Student: A tryptophan in one of the target's loops is the most distinctive residue of this site. The target is a ChrR-like cupin domain-containing protein from Gordonia, possibly just one domain of it.

Target sequence: MDTSSVSTAGWDINPDGTADWVPWGEGDLARAKVLASGDDYMLVLVEARAGYRGSPHEHTSTEFSHVLSGRLRNQGIEMTSGGAYVAAIGSRHDDFEALEDATYLSVFRI

The binder is a nanobody, starting as: QVQLVESGGGLVQVGGSLRLSCVVSGSISDYDTMGWYRQAPGKRREMVADIYGPSITNYAGSVKGRFTISRDNAKKTSYLQMNNVKPEDTGVYYCRLKKLTEYWGQGTQVTVSS

In silico complex, binder last:
């Protein structure tokens, strides 16, 4: 099979999710890595230990999130694996806590 | 009411270094993005570097490995360390702060000479 016709021009492919871990939020209970980025959009994987709390803030961009594992409380609502949300620009995010060790994706624009 | 003031621009020789600073006259948080953009004569303003929180950064390909963005929230300041500068780095550098809206500084000229 001749593969010379396959182009990755315009692509940035991270086939196994390898990236450096960086601090996420305040304290030391969460870390994140940027899985992919483009046009200022960030696809971020977050690992949060039980007890992690997000600091209150307003969203400066539309934020999508998807829970991969664990259990968290988000704006008074418990979320588990498969759960998702979208938060509009200007919305308050003032109740976020990992109730168990949790892993989630977050997509937002910086 | 939010104002951004750049400093540190000027003349720098090819291969040299220059550090730009941007001071914000308002509140900032880790949920705000600070950044640096540049515009050369006859060209569109382009992103150079962005920083979200203490550690999440994004760089233009043309500056990756040579420029470093950082921030100090206590001083309400972002920094752009420019190393190994090239003639194509010449332009007006603008500080950007993105909250719900974006704020821009007035710009500081960087000129790379041989």
């Amino acid at each position: 099979m001749d593969t010379s016709s396959v182009s990755t021009a315009g692509w940035d492919i991270n086939p196994d999710g390898t990236a450096d871990w960086v601090p996420w939020g305040e304290g030391d209970l969460a870390r994140a890595k940027v899985l992919a980025s483009g046009d200022d959009y960030m696809l971020v994987l977050v690992e949060a230990r039980a007890g992690y709390r997000g600091s209150p803030h307003e969203h400066t961009s539309t934020e999508f999130s998807h829970v991969l594992s664990g259990r968290l409380r988000n704006q008074g609502i418990e979320m588990t694996s498969g759960g998702a949300y979208v938060a509009a620009i200007g919305s308050r995010h003032d109740d976020f806590e990992a109730l168990e060790d949790a892993t989630y994706l977050s997509v937002f624009r910086i | 009411q939010v104002q951004l003031v750049e400093s540190g621009g000027g003349l720098v020789q090819v291969g040299g270094s220059l550090r730009l600073s941007c001071v914000v006259s308002g509140s900032i948080s880790d949920y705000d993005t600070m950044g640096w953009y540049r515009q050369a004569p006859g060209k569109r303003r382009e992103m150079v570097a962005d920083i979200y929180g203490p550690s999440i950064t994004n760089y233009a390909g043309s500056v990756k490995g040579r420029f470093t963005i950082s921030r100090d929230n206590a001083k309400k300041t972002s920094y752009l360390q420019m190393n190994n500068v090239k003639p194509e780095d010449t332009g007006v550098y603008y500080c950007r702060l993105k909250k719900l809206t974006e704020y821009w500084g007035q710009g500081t000229q960087v000129t790379v000479s041989s």

How does it sit near that tryptophan?

Tutor: Every structure and binding effect here is computed, not measured. Numbering runs sequentially along each chain, with no antibody scheme. The binder's Ile56 rests against the tryptophan, target Trp24, while binder Thr33 and Tyr52 meet target Ile110. Each step alters the reference, the best binder so far.

Student: What do p.Gly53Met and p.Glu102Asp do?

Tutor: The modelled interaction gets stronger, and this becomes the reference. In CDR2, Gly53 makes no steady contact, whereas methionine lies against target Trp24, plausibly a good nonpolar match. Position 102 in CDR3 stays off the target. Binder Lys98 also moves its hydrogen bond from the backbone of target Thr60 to that of Arg109. Neither substitution is tested alone.

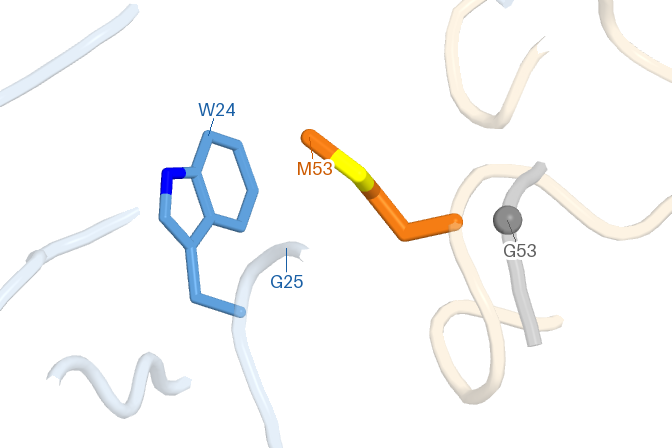
Close-up of p.Gly53Met with target Trp24 and Gly25, showing the old side chain in gray, the new in orange and target residues in blue. These views use one predicted model apiece and draw its polar contacts as dashes; the text follows the consensus of the predictions, so the two can differ.

Student: And p.Ser29Arg with p.Asp50Glu?

Tutor: They are expected to reduce affinity greatly, and no reliable pose emerges. Ser29 in CDR1 has no steady partner, while Asp50 in CDR2 sits near the like-charged target Asp40. Glutamate might prolong that repulsion, but the arginine could equally be responsible.

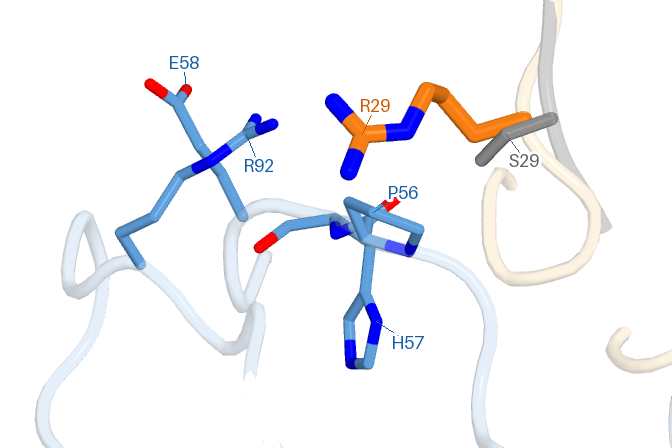
p.Ser29Arg laid onto the earlier design's pose, with target His57, Glu58 and Arg92.

Student: What about p.Asn58Gly and p.Leu100Phe?

Tutor: The modelled interaction gets much weaker. Binder position 58 loses its light touch on target Asp40, Met42 and Ile110. In CDR3, phenylalanine settles against target Glu58, Ile89 and Gly90, which leucine only grazes. Extra packing evidently guarantees nothing, and the contacts leave so large a drop unexplained.

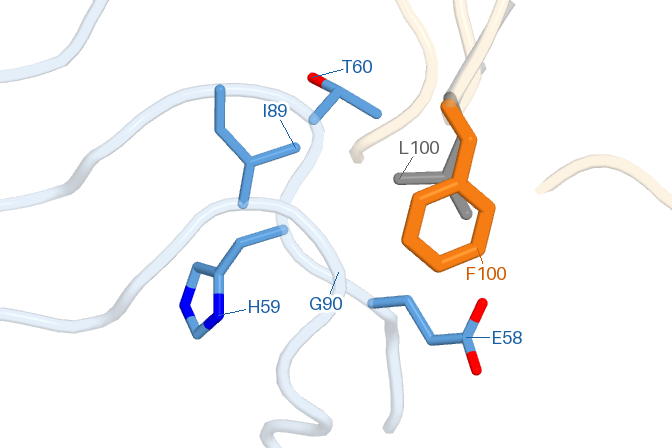
p.Leu100Phe with target Glu58, Ile89 and Gly90.

Student: How do p.Tyr31Lys and p.Thr33Val fare?

Tutor: A large reduction in affinity is expected. Both lie in CDR1. Lysine hydrogen-bonds to target His57 but gives up tyrosine's packing on target Ser55, and valine meets target Ile110 as threonine does. Binder Lys98 also loses its hold on target Arg109 and Ile110. Those losses may outweigh the new bond.

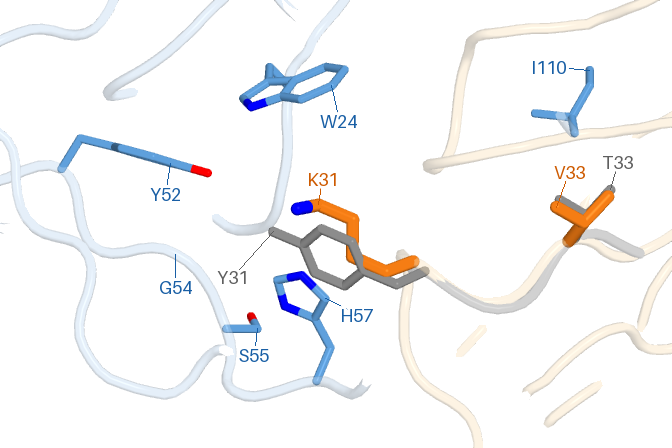
p.Tyr31Lys and p.Thr33Val with target Ser55, His57 and Ile110.

Student: Suppose we take p.Tyr52Lys with p.Lys99Arg?

Tutor: The modelled interaction gets far weaker, with no trustworthy placement. Binder Tyr52 covers target Phe108 and Ile110, a greasy surface that probably suits a charged lysine poorly. Binder Lys99 only brushes target Thr60, though its replacement cannot be cleared of blame.

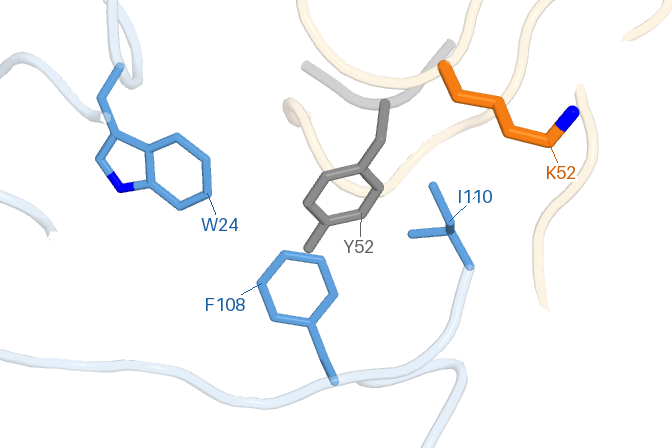
p.Tyr52Lys with target Trp24, Phe108 and Ile110.

Student: And p.Thr33Tyr with p.Met53Leu?

Tutor: This pair is expected to reduce affinity sharply, and the docking becomes uncertain. A large ring may not fit where threonine meets target Ile110, or branched leucine may follow target Trp24 less well than methionine.

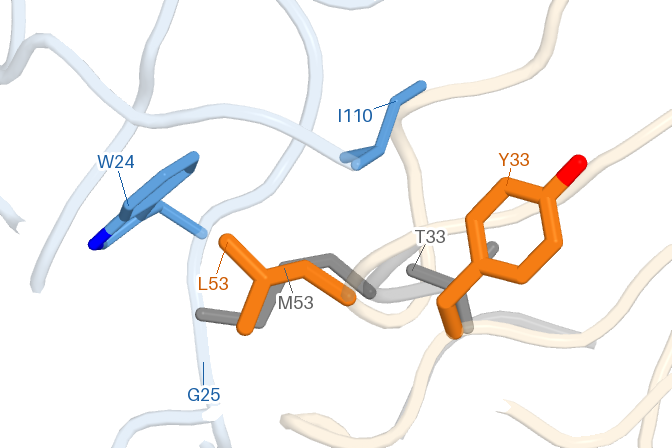
p.Met53Leu and p.Thr33Tyr with target Trp24, Gly25 and Ile110.

Student: What happens with p.Asp50Gly and p.Pro54Ala?

Tutor: They are expected to enhance affinity, and both enter the reference. Glycine removes the negative charge beside target Asp40 and just skims target Ile110. Alanine loses proline's faint contact with target Gly25, which binder Met53 now packs against. Binder Tyr37 gains a hydrogen bond to target Asp40, while binder Lys98 leaves target Ile110. Relief of repulsion is a plausible cause, though the substitutions come together.

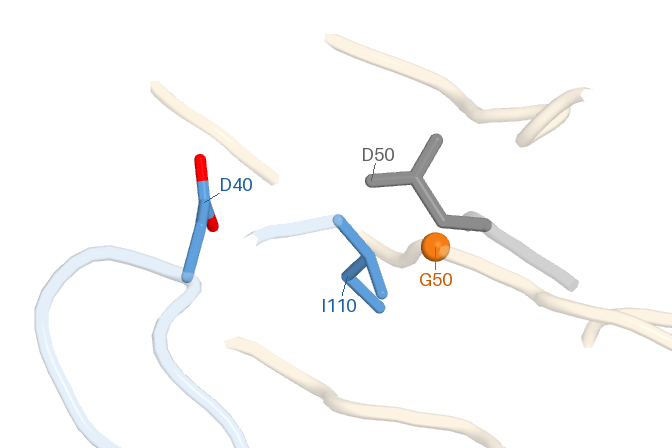
p.Asp50Gly with target Asp40 and Ile110.

Student: What does p.Tyr31Thr do alone?

Tutor: The modelled interaction gets weaker. Tyrosine spans target Ser55 and His57, whereas threonine keeps only His57, presumably because it is too short to cover both.

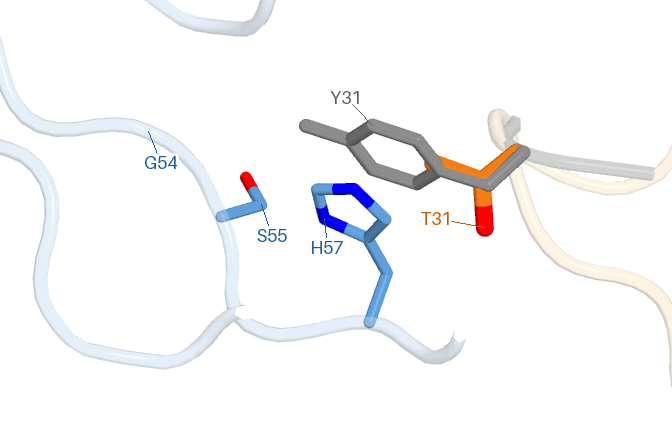
p.Tyr31Thr with target Gly54, Ser55 and His57.

Student: And p.Tyr31Pro?

Tutor: That is expected to reduce affinity by a wide margin. Proline likewise keeps target His57 and loses Ser55. The contacts don't explain the steeper fall, but proline's rigid backbone may distort CDR1.

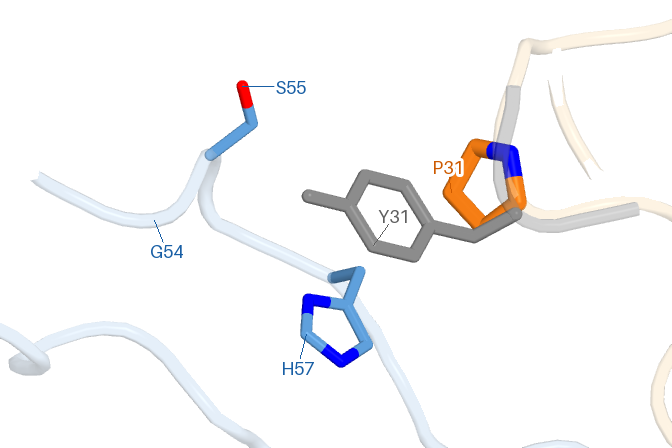
p.Tyr31Pro with target Gly54, Ser55 and His57.

Student: How about p.Tyr52Leu with p.Lys98Thr?

Tutor: The modelled interaction gets much weaker. Leucine still reaches target Phe108 and Ile110, though without an aromatic face. Threonine loses lysine's hydrogen bond to the backbone of target Arg109 and hardly reaches target Thr60. Binder Tyr37 also lets go of target Asp40. Either substitution could be costly.

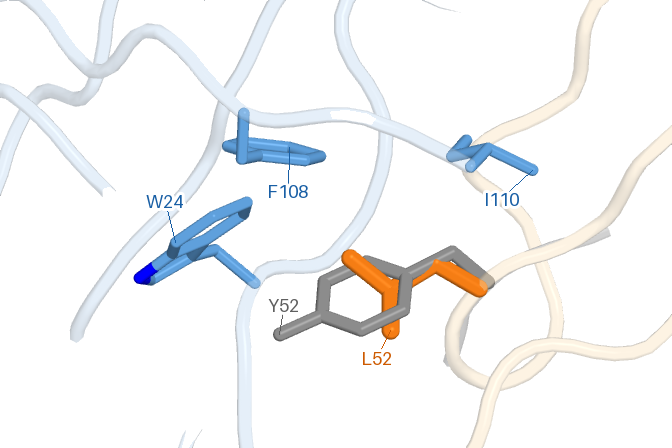
p.Tyr52Leu with target Trp24, Phe108 and Ile110.

Student: What comes of p.Tyr31Leu and p.Leu100Met?

Tutor: Affinity is expected to fall. Methionine adds target Thr60 to the existing contact with target Glu58, but Leu31 holds target His57 without Ser55. That repeats the pattern of the single substitutions at position 31, making it the likelier cause.

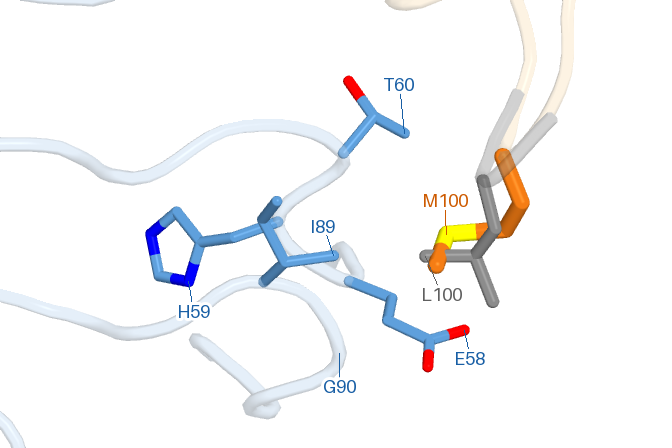
p.Leu100Met with target Glu58, His59 and Thr60.

Student: And p.Asp30Ile?

Tutor: The modelled interaction gets stronger, so the reference takes on Ile30. In CDR1, aspartate sits near the like-charged target Glu26, whereas isoleucine packs against target Gly25 and Glu26. Trading repulsion for packing probably explains the gain. Binder Ile56 also picks up target Val22, although the bond from binder Tyr37 to target Asp40 disappears.

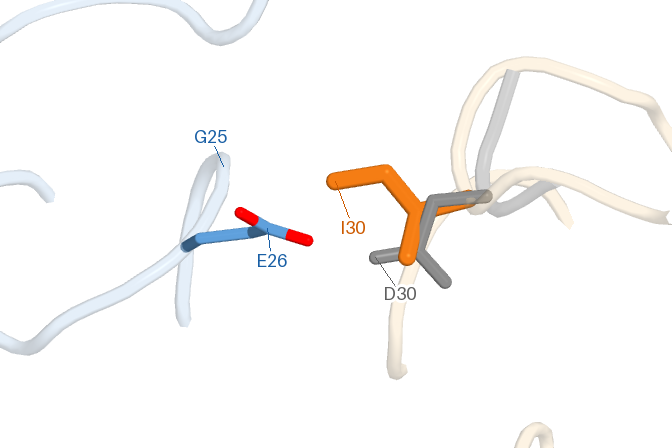
p.Asp30Ile with target Gly25 and Glu26.

Student: What about p.Tyr31Arg with p.Lys98His?

Tutor: They are expected to reduce affinity. In this reference, Tyr31 both packs on target Ser55 and hydrogen-bonds to its backbone, while arginine retains only target His57. Histidine bonds to the backbone of target Thr60 instead of Arg109. Both changes may contribute.

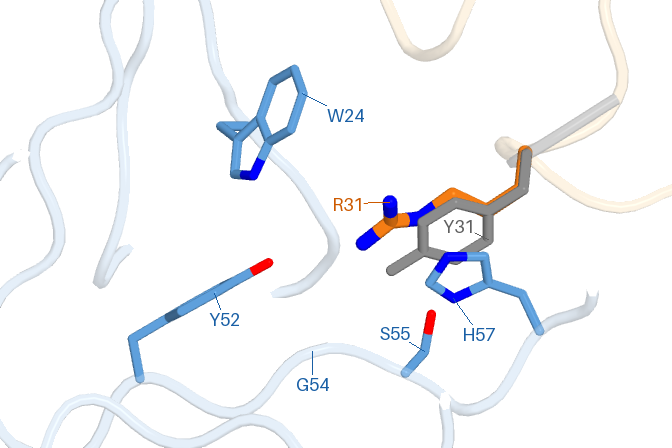
p.Tyr31Arg with target Trp24, Ser55 and His57.

Student: And p.Tyr31Thr combined with p.Thr33Phe?

Tutor: Here the modelled interaction gets far weaker. Threonine again loses target Ser55. Phenylalanine stays on target Ile110, but binder Asn58 comes away from target Met42. The drop exceeds that of p.Tyr31Thr alone, hinting at crowding around position 33, although the reference has since changed.

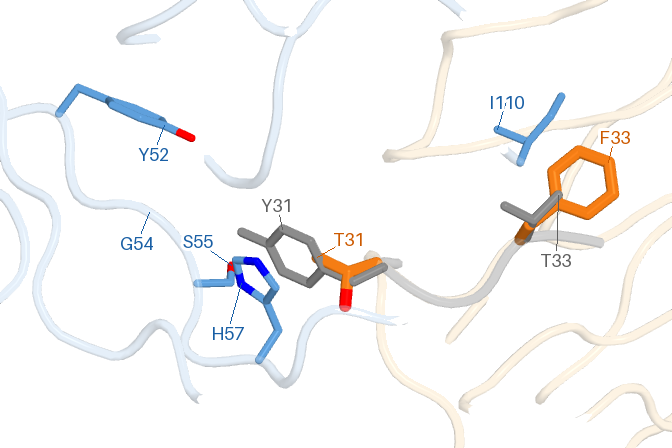
p.Tyr31Thr and p.Thr33Phe with target Ser55, His57 and Ile110.

Student: How does p.Met53Ile do?

Tutor: It is expected to reduce affinity. Isoleucine still touches target Trp24 and Gly25, but its neighbours suffer: binder Ile30, Tyr52 and Ile56 lose target Glu26, Trp24 and Val22, respectively. A branch close to the backbone may disturb packing that flexible methionine accommodates.

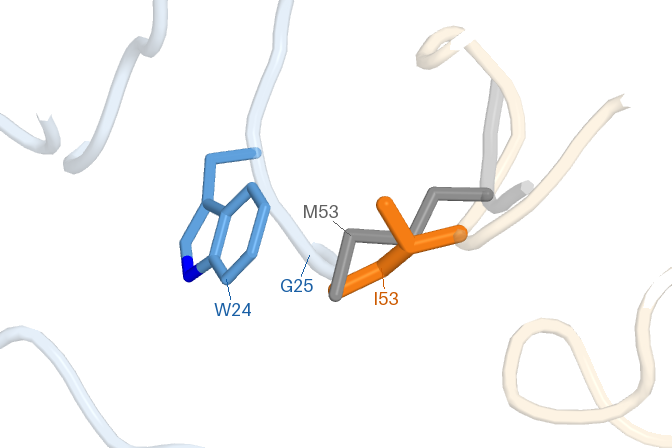
p.Met53Ile with target Trp24 and Gly25.

Student: What does p.Gly50Leu change?

Tutor: Predicted affinity is about the same, and the reference keeps glycine. Leucine packs on target Asp40 and Ile110, where glycine hardly makes contact. Binder Ala54 and Ile56 gain target Pro23 and Met42, respectively, but binder Ser55 and Ile56 lose target Val22. This suggests that shedding the charge matters more than size here.

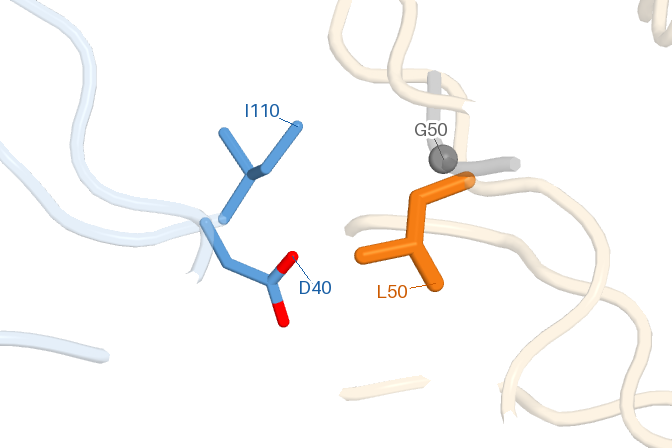
p.Gly50Leu with target Asp40 and Ile110.

Student: And p.Gly50Ser with p.Tyr52Gly?

Tutor: The modelled interaction gets much weaker, leaving no dependable pose. Glycine removes the ring that covers target Trp24, Phe108 and Ile110. Since position 50 accepts both glycine and leucine, the missing ring is the stronger suspect.

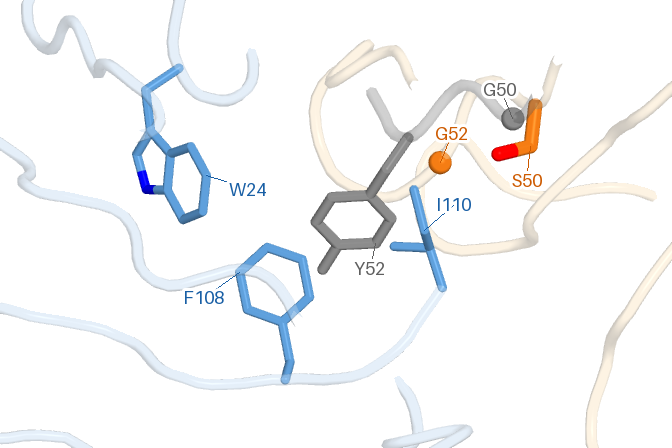
p.Tyr52Gly and p.Gly50Ser with target Trp24, Phe108 and Ile110.

Student: What about p.Met53Tyr with p.Ser55Ile?

Tutor: A steep reduction in affinity is expected, and the binder cannot be placed with confidence. Binder Met53 lies on target Trp24 and Gly25, and binder Ser55 on target Val22. Two bulkier side chains may overfill this stretch, but their effects can't be separated.

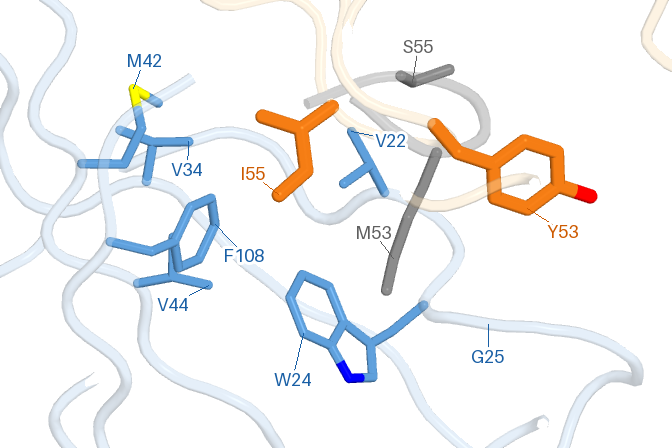
p.Met53Tyr and p.Ser55Ile with target Val22, Trp24, Gly25 and Val34.

Student: Which design is best overall?

Tutor: The one carrying p.Asp30Ile, p.Asp50Gly, p.Gly53Met, p.Pro54Ala and p.Glu102Asp. Its modelled interaction is far stronger than the starting design's, and its interface is confidently predicted.

Its sequence is: QVQLVESGGGLVQVGGSLRLSCVVSGSISIYDTMGWYRQAPGKRREMVAGIYMASITNYAGSVKGRFTISRDNAKKTSYLQMNNVKPEDTGVYYCRLKKLTDYWGQGTQVTVSS

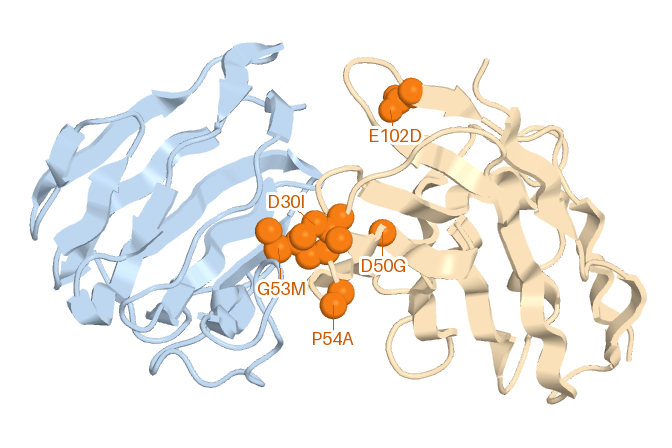
The whole final complex, with the target in pale blue, the binder in pale orange and side chains that differ from the start as orange spheres.

Student: So what does this target want from a binder?

Tutor: The predictions favor nonpolar cover around target Trp24: flexible methionine at binder position 53, an aromatic at 52 that also reaches target Phe108 and Ile110, and Ile56 across target Val22, Trp24 and Val34. They favor tyrosine at binder 31, spanning target Ser55 and His57, and isoleucine at 30 against target Gly25 and Glu26. Binder Thr33 and Asn58 flank target Ile110, and Lys98 reaches the backbone of target Arg109. The case for keeping binder positions 33, 52, 58 and 98 rests on paired substitutions, so it is less certain, and Ile56 is never varied.

They disfavor an acid at binder 30, and probably at 50, where the target presents acids of its own. They also argue against replacing binder Tyr31, against isoleucine at 53 and, more tentatively, against large rings at 33.